Designing an antibody Fv against a Paenibacillaceae helix-turn-helix regulator

The starting design is an antibody Fv modelled against a helix-turn-helix transcriptional regulator from Paenibacillaceae. Nothing here rests on measurement, as every structure and outcome is computed.

Target: MEKVNIETNFERLAEKHRLTQREKEILSYWMRDYDYKHIGILLGISHHTVKVHISRINLKLQVNSKASLILKLISA

Starting design: VH: QVQLVQSGAEVKKPGSSVKVSCKASGGTFRDYDISWVRQAPGQGLEWMGGIITAIDKANYAQKFQGRVTITADESTSTAYMELSSLRSEDTAVYYCARADEDTLTLEFWGQGTLVTVSS VL: DIQMTQSPSSLSASVGDRVTITCRASQSVEELLNWYQQKPGKAPKLLIYAANMLQSGVPSRFSGSGSGTDFTLTISSLQPEDFATYYCQQFSLSSYTFGQGTKVEIK

A model of the two together, with the target as the first chain:
Amino acid sequence: MEKVNIETNFERLAEKHRLTQREKEILSYWMRDYDYKHIGILLGISHHTVKVHISRINLKLQVNSKASLILKLISA
Amino acid sequence: QVQLVQSGAEVKKPGSSVKVSCKASGGTFRDYDISWVRQAPGQGLEWMGGIITAIDKANYAQKFQGRVTITADESTSTAYMELSSLRSEDTAVYYCARADEDTLTLEFWGQGTLVTVSS
Amino acid sequence: DIQMTQSPSSLSASVGDRVTITCRASQSVEELLNWYQQKPGKAPKLLIYAANMLQSGVPSRFSGSGSGTDFTLTISSLQPEDFATYYCQQFSLSSYTFGQGTKVEIK
Repeated sequence: MEKVNIETNFERLAEKHRLTQREKEILSYWMRDYDYKHIGILLGISHHTVKVHISRINLKLQVNSKASLILKLISA
Repeated sequence: QVQLVQSGAEVKKPGSSVKVSCKASGGTFRDYDISWVRQAPGQGLEWMGGIITAIDKANYAQKFQGRVTITADESTSTAYMELSSLRSEDTAVYYCARADEDTLTLEFWGQGTLVTVSS
Repeated sequence: DIQMTQSPSSLSASVGDRVTITCRASQSVEELLNWYQQKPGKAPKLLIYAANMLQSGVPSRFSGSGSGTDFTLTISSLQPEDFATYYCQQFSLSSYTFGQGTKVEIK
């Protein structure tokens, strides 16, 4: 139940808040607790660029921490 | 592919305002970050500001804060830059540019709009 | 705002020369530093991103290095089409800042 809610909420919030395909990919790894370097390797971009993407995701989702982000995905 | 087409050249008097448009095609406009960069004759590139169109949030270089307004109209896929209180040193080519979705570099540039400020 | 300072402001060089251009940021920009080439009457063209990553379609004679505050663009063997002005540029969530440019001219 909680696992299904998180996945459903993820897609709904991604569409509502206009996440790009790249932002959705980064968010999915970020929520699984991959760090910047691993995400960068997996996506073929600099981990410094990943950090900027995560900041953009936080802006779009109107959160300012990973904890707030998790709470938003759970509480839909 | 991604294409940015800007409005035509303008001649303006000191003290007036100019509004330059930048129409985007190719891809989804709501996913575009649009930056505005100007270049005076014989001078370097100068970032003026930009907008995250998905959330309608603009940011400005300190030099232009208070004189520049950057907006976007999703229904027409068009971004705008308005510069007020024009002076002769504002004579420049004004470019819009879109950040690449992956690297966030300014990869896609409009053709530029010459704005001449003269009495 | 972060200030970006390029050196030199201009240089004269011959075809075949090794050219080095430097860029210094007023504070660390990590590796979020790009290099652009601009020819007269044209929009800038991306050469290098993330300090050292060569953009697709850019000749391998171009290379970038550095991190933090000090960065270098190198052209290993200058070609006739490389006479242009080069700009470094940092970016962040909220801003992009260009260096003042380096004009590379025929000696």

Binder residues are marked VH or VL and numbered sequentially along each chain; unmarked residues are the target's. VH R30 and VH D31 lie against the loop carrying R18 and T20, while VH I55 rests on L59 and K60. VH D33, VH E74 and VH D102 form salt bridges with R56, R18 and R22, respectively. VH L104 nestles among the helical residues V52, H53 and R56, and VL E30, VL E31 and VL L32 gather around H48. Each new design modifies the best so far, called the working design.

Is VH I55M good or bad for predicted binding? Prediction: neither. The flexible methionine covers L59 and K60 as the branched isoleucine does. Extra packing elsewhere brings no clear benefit, so isoleucine stays.

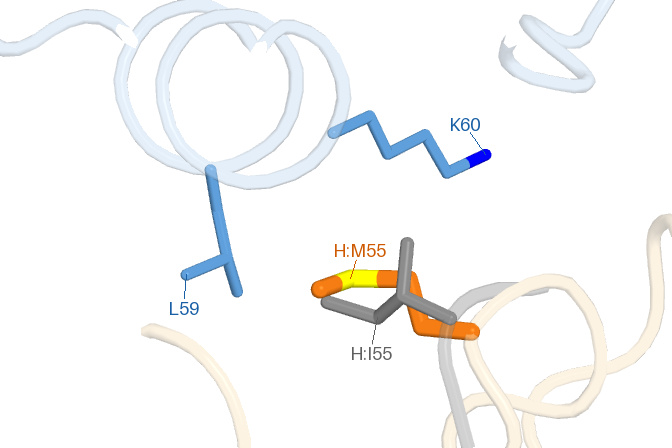
VH I55M beside L59 and K60, with the old side chain gray, the new one orange and target residues blue. Dashes in these pictures mark polar contacts in a single prediction; a bond that most other predictions lack is treated as absent in the text.

Does VH D31A favour modelled binding or disfavour it? Prediction: neither, it seems. Packing against T20 gives way to a backbone hydrogen bond with K60, while CDR-H2 loses some contact with L59 and K60. Gains and losses may cancel, and aspartate remains.

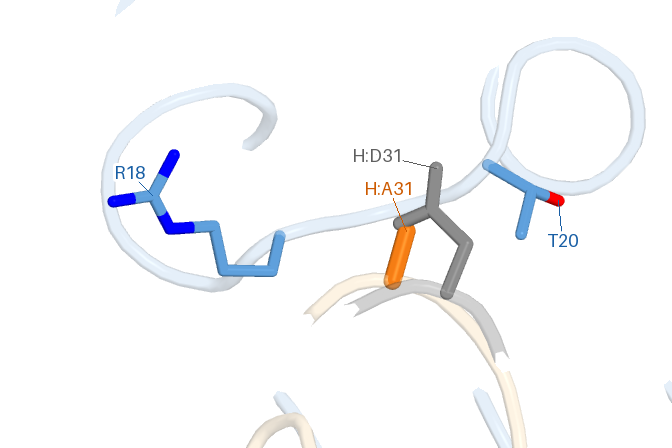
VH D31A with target R18 and T20.

Is VH L104M/VL E30Q tolerated without loss of predicted affinity? Prediction: no, affinity falls. No reliable pose emerges, so the new contacts are unknown. Methionine may fit V52, H53 and R56 less snugly than leucine, and glutamine cannot keep glutamate's salt bridge to K51, but their effects cannot be separated.

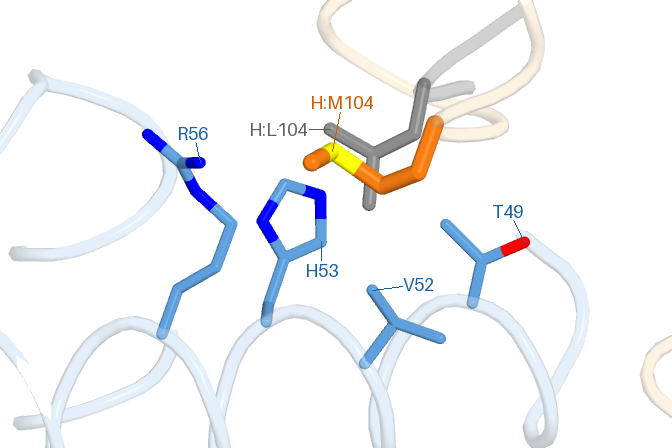
VH L104M with target T49, V52, H53 and R56.

Does VH D33I/VH T103W/VL L32F give better computed affinity than the working design has? Prediction: no, far poorer. The Fv cannot be placed with confidence. Isoleucine removes the charge paired with R56, while bulky rings replace a threonine that only grazes T49 and a leucine against H48. Lost attraction and crowding are both plausible causes.

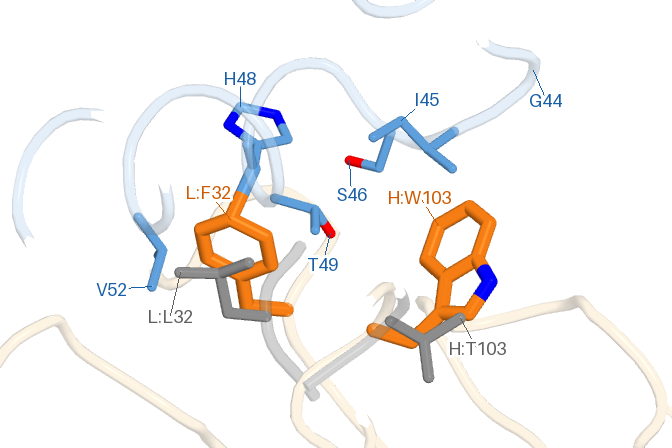
VL L32F and VH T103W with target residues including H48, T49 and V52.

Is VH R30Y/VH D31H good or bad for modelled binding? Prediction: good. Tyrosine gives up arginine's salt bridge to E15 but lies against R18 without charge repulsion. Histidine reaches L19 as well as T20, where aspartate meets only T20. Either could explain the gain, and both enter the working design.

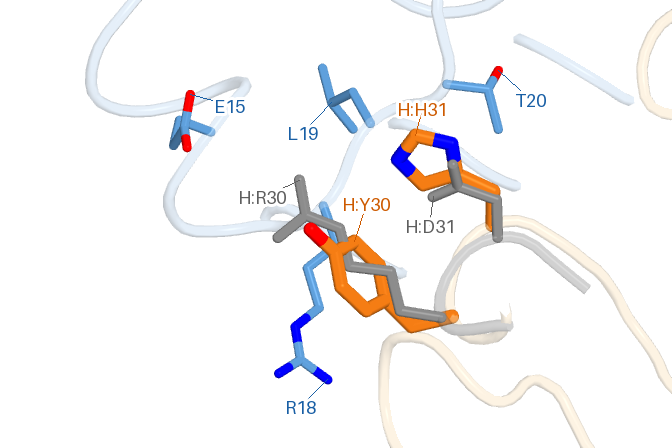
VH R30Y and VH D31H with target E15, R18, L19 and T20.

Does VL M53R favour predicted binding or disfavour it? Prediction: apparently neither. Methionine has no lasting target contact, whereas arginine hydrogen-bonds to the G44 backbone and leans on I45. Meanwhile, a hydrogen bond to H48 passes from VL E30 to VL E31. New contacts need not bring a net gain, and this design is set aside.

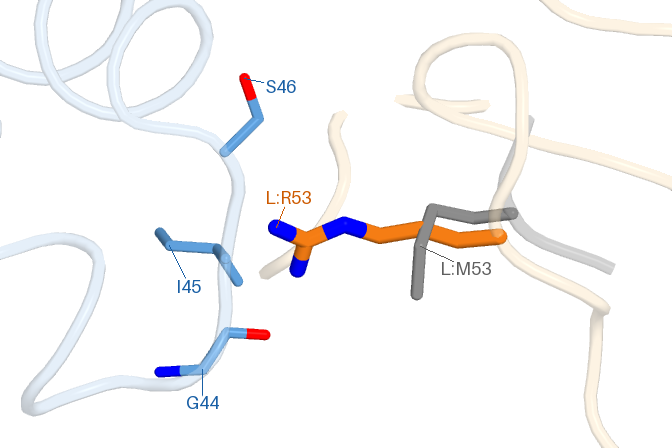
VL M53R with target G44, I45 and S46.

Is VH I52Q/VH A54W/VL L32Y tolerated without loss of computed affinity? Prediction: no, the loss is large. No dependable pose is found. Beforehand, the isoleucine just brushes R56 and L59, the alanine sits against R18 and K60, and the leucine meets H48 and V52. The larger aromatic side chains may lack room, though no single replacement can be blamed.

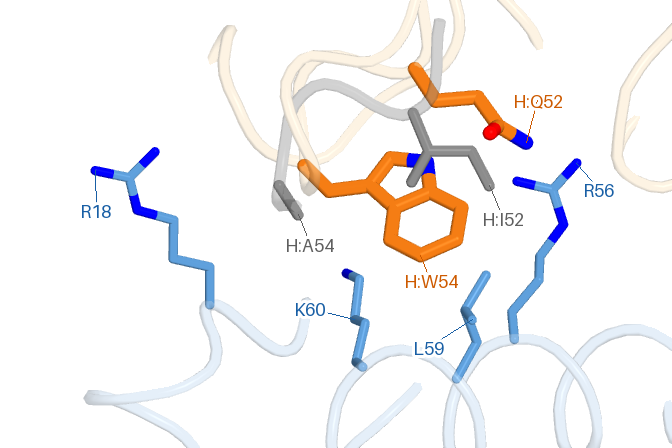
VH I52Q and VH A54W with target R18, R56, L59 and K60.

Does VH Y30K improve on the working design's predicted affinity? Prediction: no, affinity is poorer. Lysine still touches R18 and even restores the salt bridge to E15. Like the original arginine, however, it puts positive charge near R18, which suggests that a neutral ring suits this spot better.

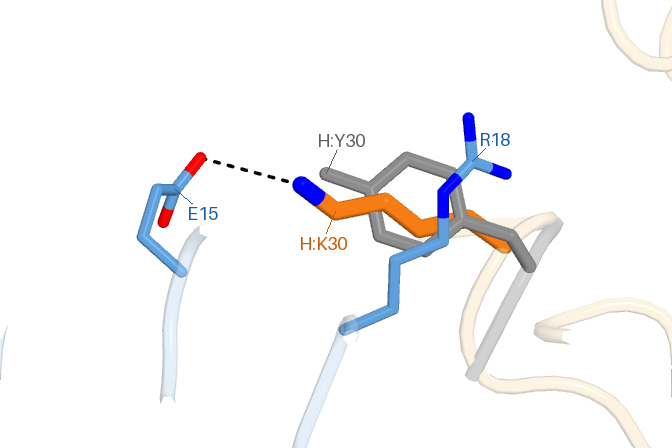
VH Y30K with target E15 and R18.

Is the reversion VH H31D good or bad for computed binding? Prediction: bad. Aspartate keeps T20 but loses L19, and contacts gained elsewhere with L59 and the R22 backbone do not compensate. Histidine therefore contributes in its own right, probably by covering more of the loop.

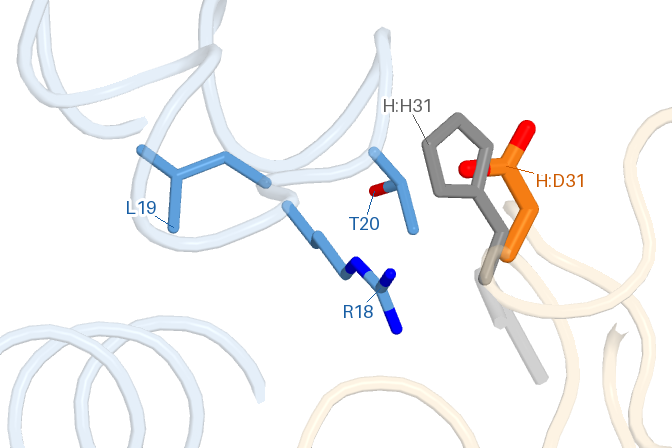
VH H31D with target R18, L19 and T20.

Does VH D102A/VH L104A favour modelled binding or disfavour it? Prediction: it strongly disfavours it. The complex has no trustworthy pose. Alanines can supply neither aspartate's salt bridge to R22 nor leucine's broad contact with T49, V52, H53 and R56, so CDR-H3 probably loses an anchor.

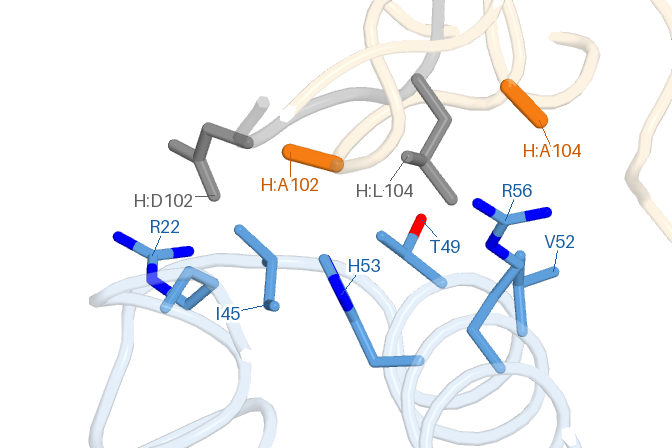
VH D102A and VH L104A with target residues including R22, V52, H53 and R56.

Is VH D102N tolerated without loss of predicted affinity? Prediction: yes, affinity is about unchanged. Asparagine loses the R22 salt bridge but retains the backbone hydrogen bond to H53. The charge thus seems dispensable, which casts suspicion on leucine's removal in the double alanine design without proving it responsible. The working design keeps aspartate.

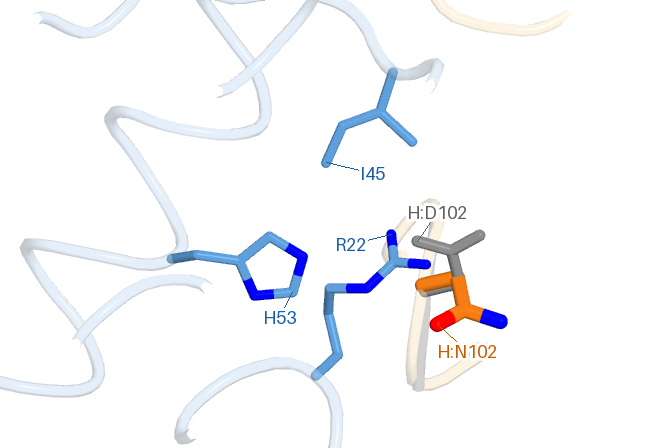
VH D102N with target R22, I45 and H53.

Does VL L32E give better modelled affinity than the working design has? Prediction: no, poorer. Glutamate still meets H48 but loses leucine's contact with V52. A carboxylate is presumably a poor neighbour for that nonpolar side chain.

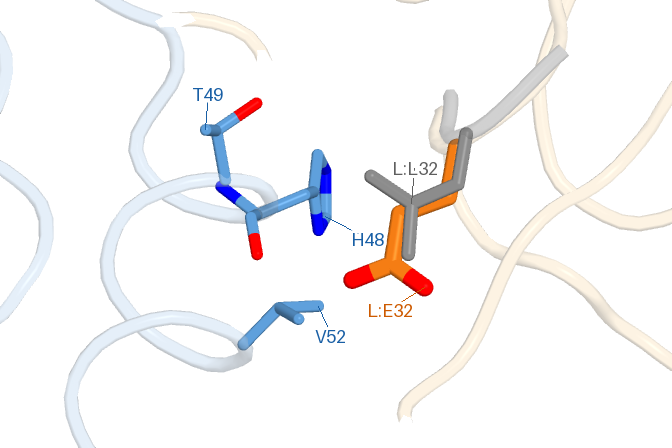
VL L32E with target H48, T49 and V52.

Is VH H31S/VH D33W/VH A54S good or bad for predicted binding? Prediction: bad. VH S31 trades packing with L19 and T20 for hydrogen bonds to K60 and the R18 backbone. Tryptophan lies against R56 without a salt bridge, and VH S54 only skims K60, losing alanine's contact with R18. VH I55 and VH L104 also lose K60 and R56, respectively. The added hydrogen bonds, including some from VL E31, apparently cannot repay these losses.

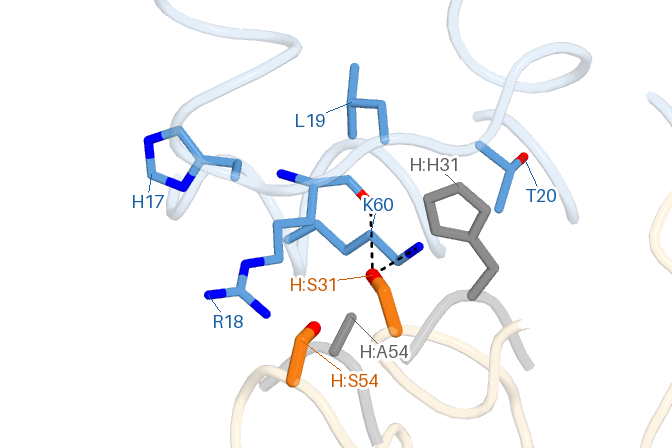
VH H31S and VH A54S with target residues including R18, L19, T20 and K60.

Does VL E30L favour computed binding or disfavour it? Prediction: it disfavours it. Leucine stays against H48 but forms neither glutamate's hydrogen bond to it nor the salt bridge to K51. Packing alone seems insufficient here.

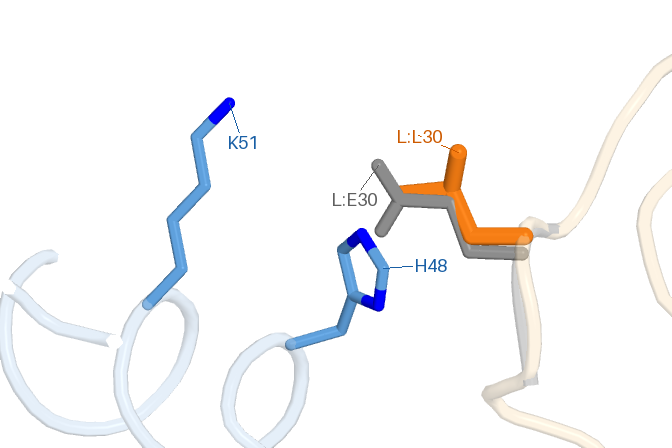
VL E30L with target H48 and K51.

Is VL E31D tolerated without loss of modelled affinity? Prediction: yes, and affinity even improves. Aspartate preserves the charge and the H48 contact while adding a hydrogen bond to S46. Being one methylene shorter probably places its carboxylate better, and it joins the working design.

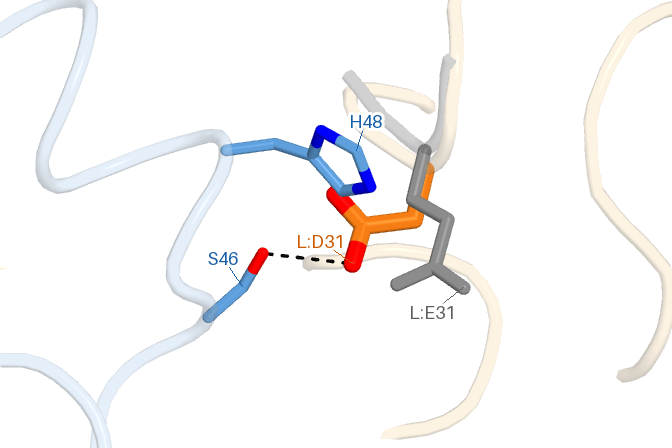
VL E31D with target S46 and H48.

Does VH I52M/VL M53R/VL Y96R improve on the working design's computed affinity? Prediction: yes, affinity is better. VH M52 settles against R56 and K60, where isoleucine hardly reaches the target. VL R53 gains a hydrogen bond to the G44 backbone and lies along I45 and S46. Neither residue at VL 96 makes persistent target contact. Since VL M53R alone was neutral earlier, the methionine is a tempting explanation, but it is not tested separately. All three are carried forward.

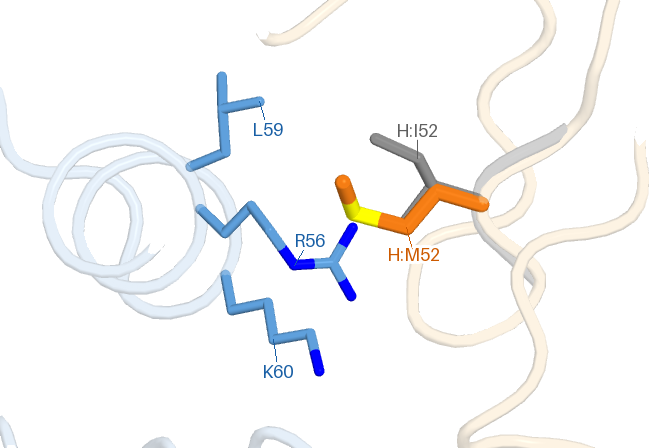
VH I52M with target R56, L59 and K60.

Is VH Y30K/VH D33Y/VL D31T good or bad for modelled binding? Prediction: very bad. With no convincing pose, only the old contacts offer clues. Lysine, already unfavourable alone, displaces the ring against R18, tyrosine removes the acid paired with R56, and threonine may not preserve the bond to S46.

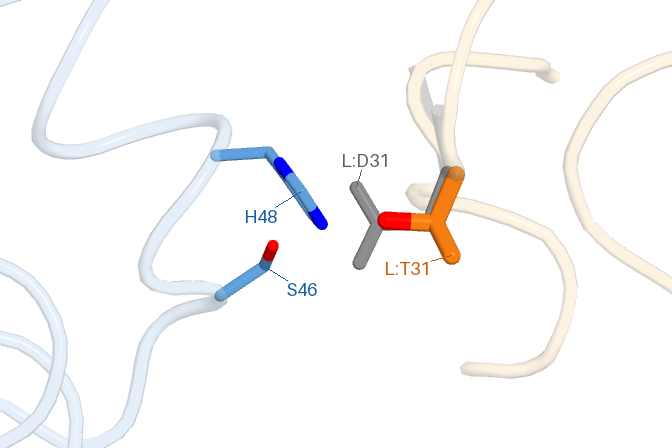
VL D31T laid onto the earlier design's pose, with target S46 and H48.

Does VH T53S/VL D31Y favour predicted binding or disfavour it? Prediction: it disfavours it. Serine, like threonine, only grazes R18. Tyrosine keeps contact with H48 but loses the S46 hydrogen bond, and VL E30 lets go of H48. The contacts point towards the VL replacement, although the pair is tested only together.

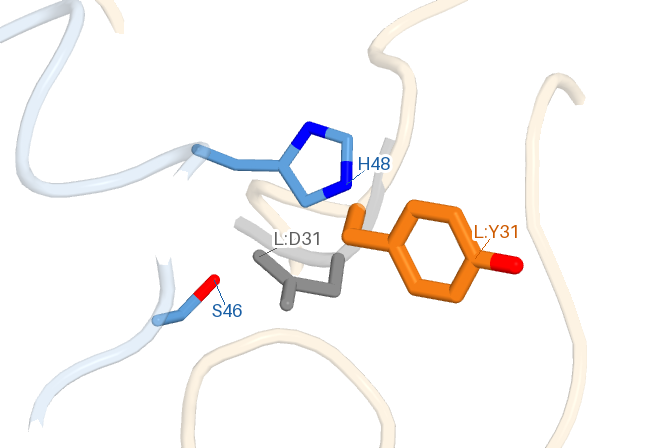
VL D31Y with target S46 and H48.

The best design overall carries VH R30Y/VH D31H/VH I52M and VL E31D/VL M53R/VL Y96R. It has a confidently modelled interface and is predicted to bind far better than the start.

Final design: VH: QVQLVQSGAEVKKPGSSVKVSCKASGGTFYHYDISWVRQAPGQGLEWMGGIMTAIDKANYAQKFQGRVTITADESTSTAYMELSSLRSEDTAVYYCARADEDTLTLEFWGQGTLVTVSS VL: DIQMTQSPSSLSASVGDRVTITCRASQSVEDLLNWYQQKPGKAPKLLIYAANRLQSGVPSRFSGSGSGTDFTLTISSLQPEDFATYYCQQFSLSSRTFGQGTKVEIK

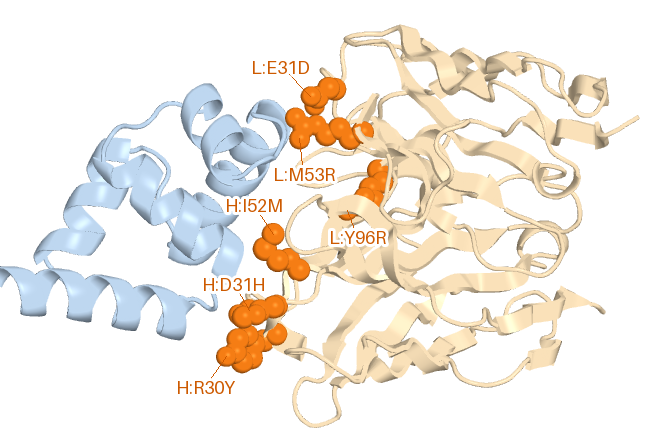
The final complex, with the target pale blue, the binder pale orange and side chains that differ from the start as orange spheres.

Along the target loop from R18 to T20, the predictions favour rings: tyrosine over lysine at VH 30, and histidine over aspartate at VH 31. Along the helix from V52 to K60, they favour nonpolar packing from VH L104, VL L32 and probably VH M52, with isoleucine or methionine at VH 55. Around S46 and H48, they favour hydrogen-bonding acids, glutamate at VL 30 and aspartate at VL 31. The charge at VH 102 appears optional.

The predictions argue against positive charge at VH 30, an acid at VL 32 and a nonpolar side chain at VL 30. They also favour keeping VH D33 paired with R56, keeping VH A54 small and avoiding aromatic bulk at VL 32, though that evidence comes only from combined replacements.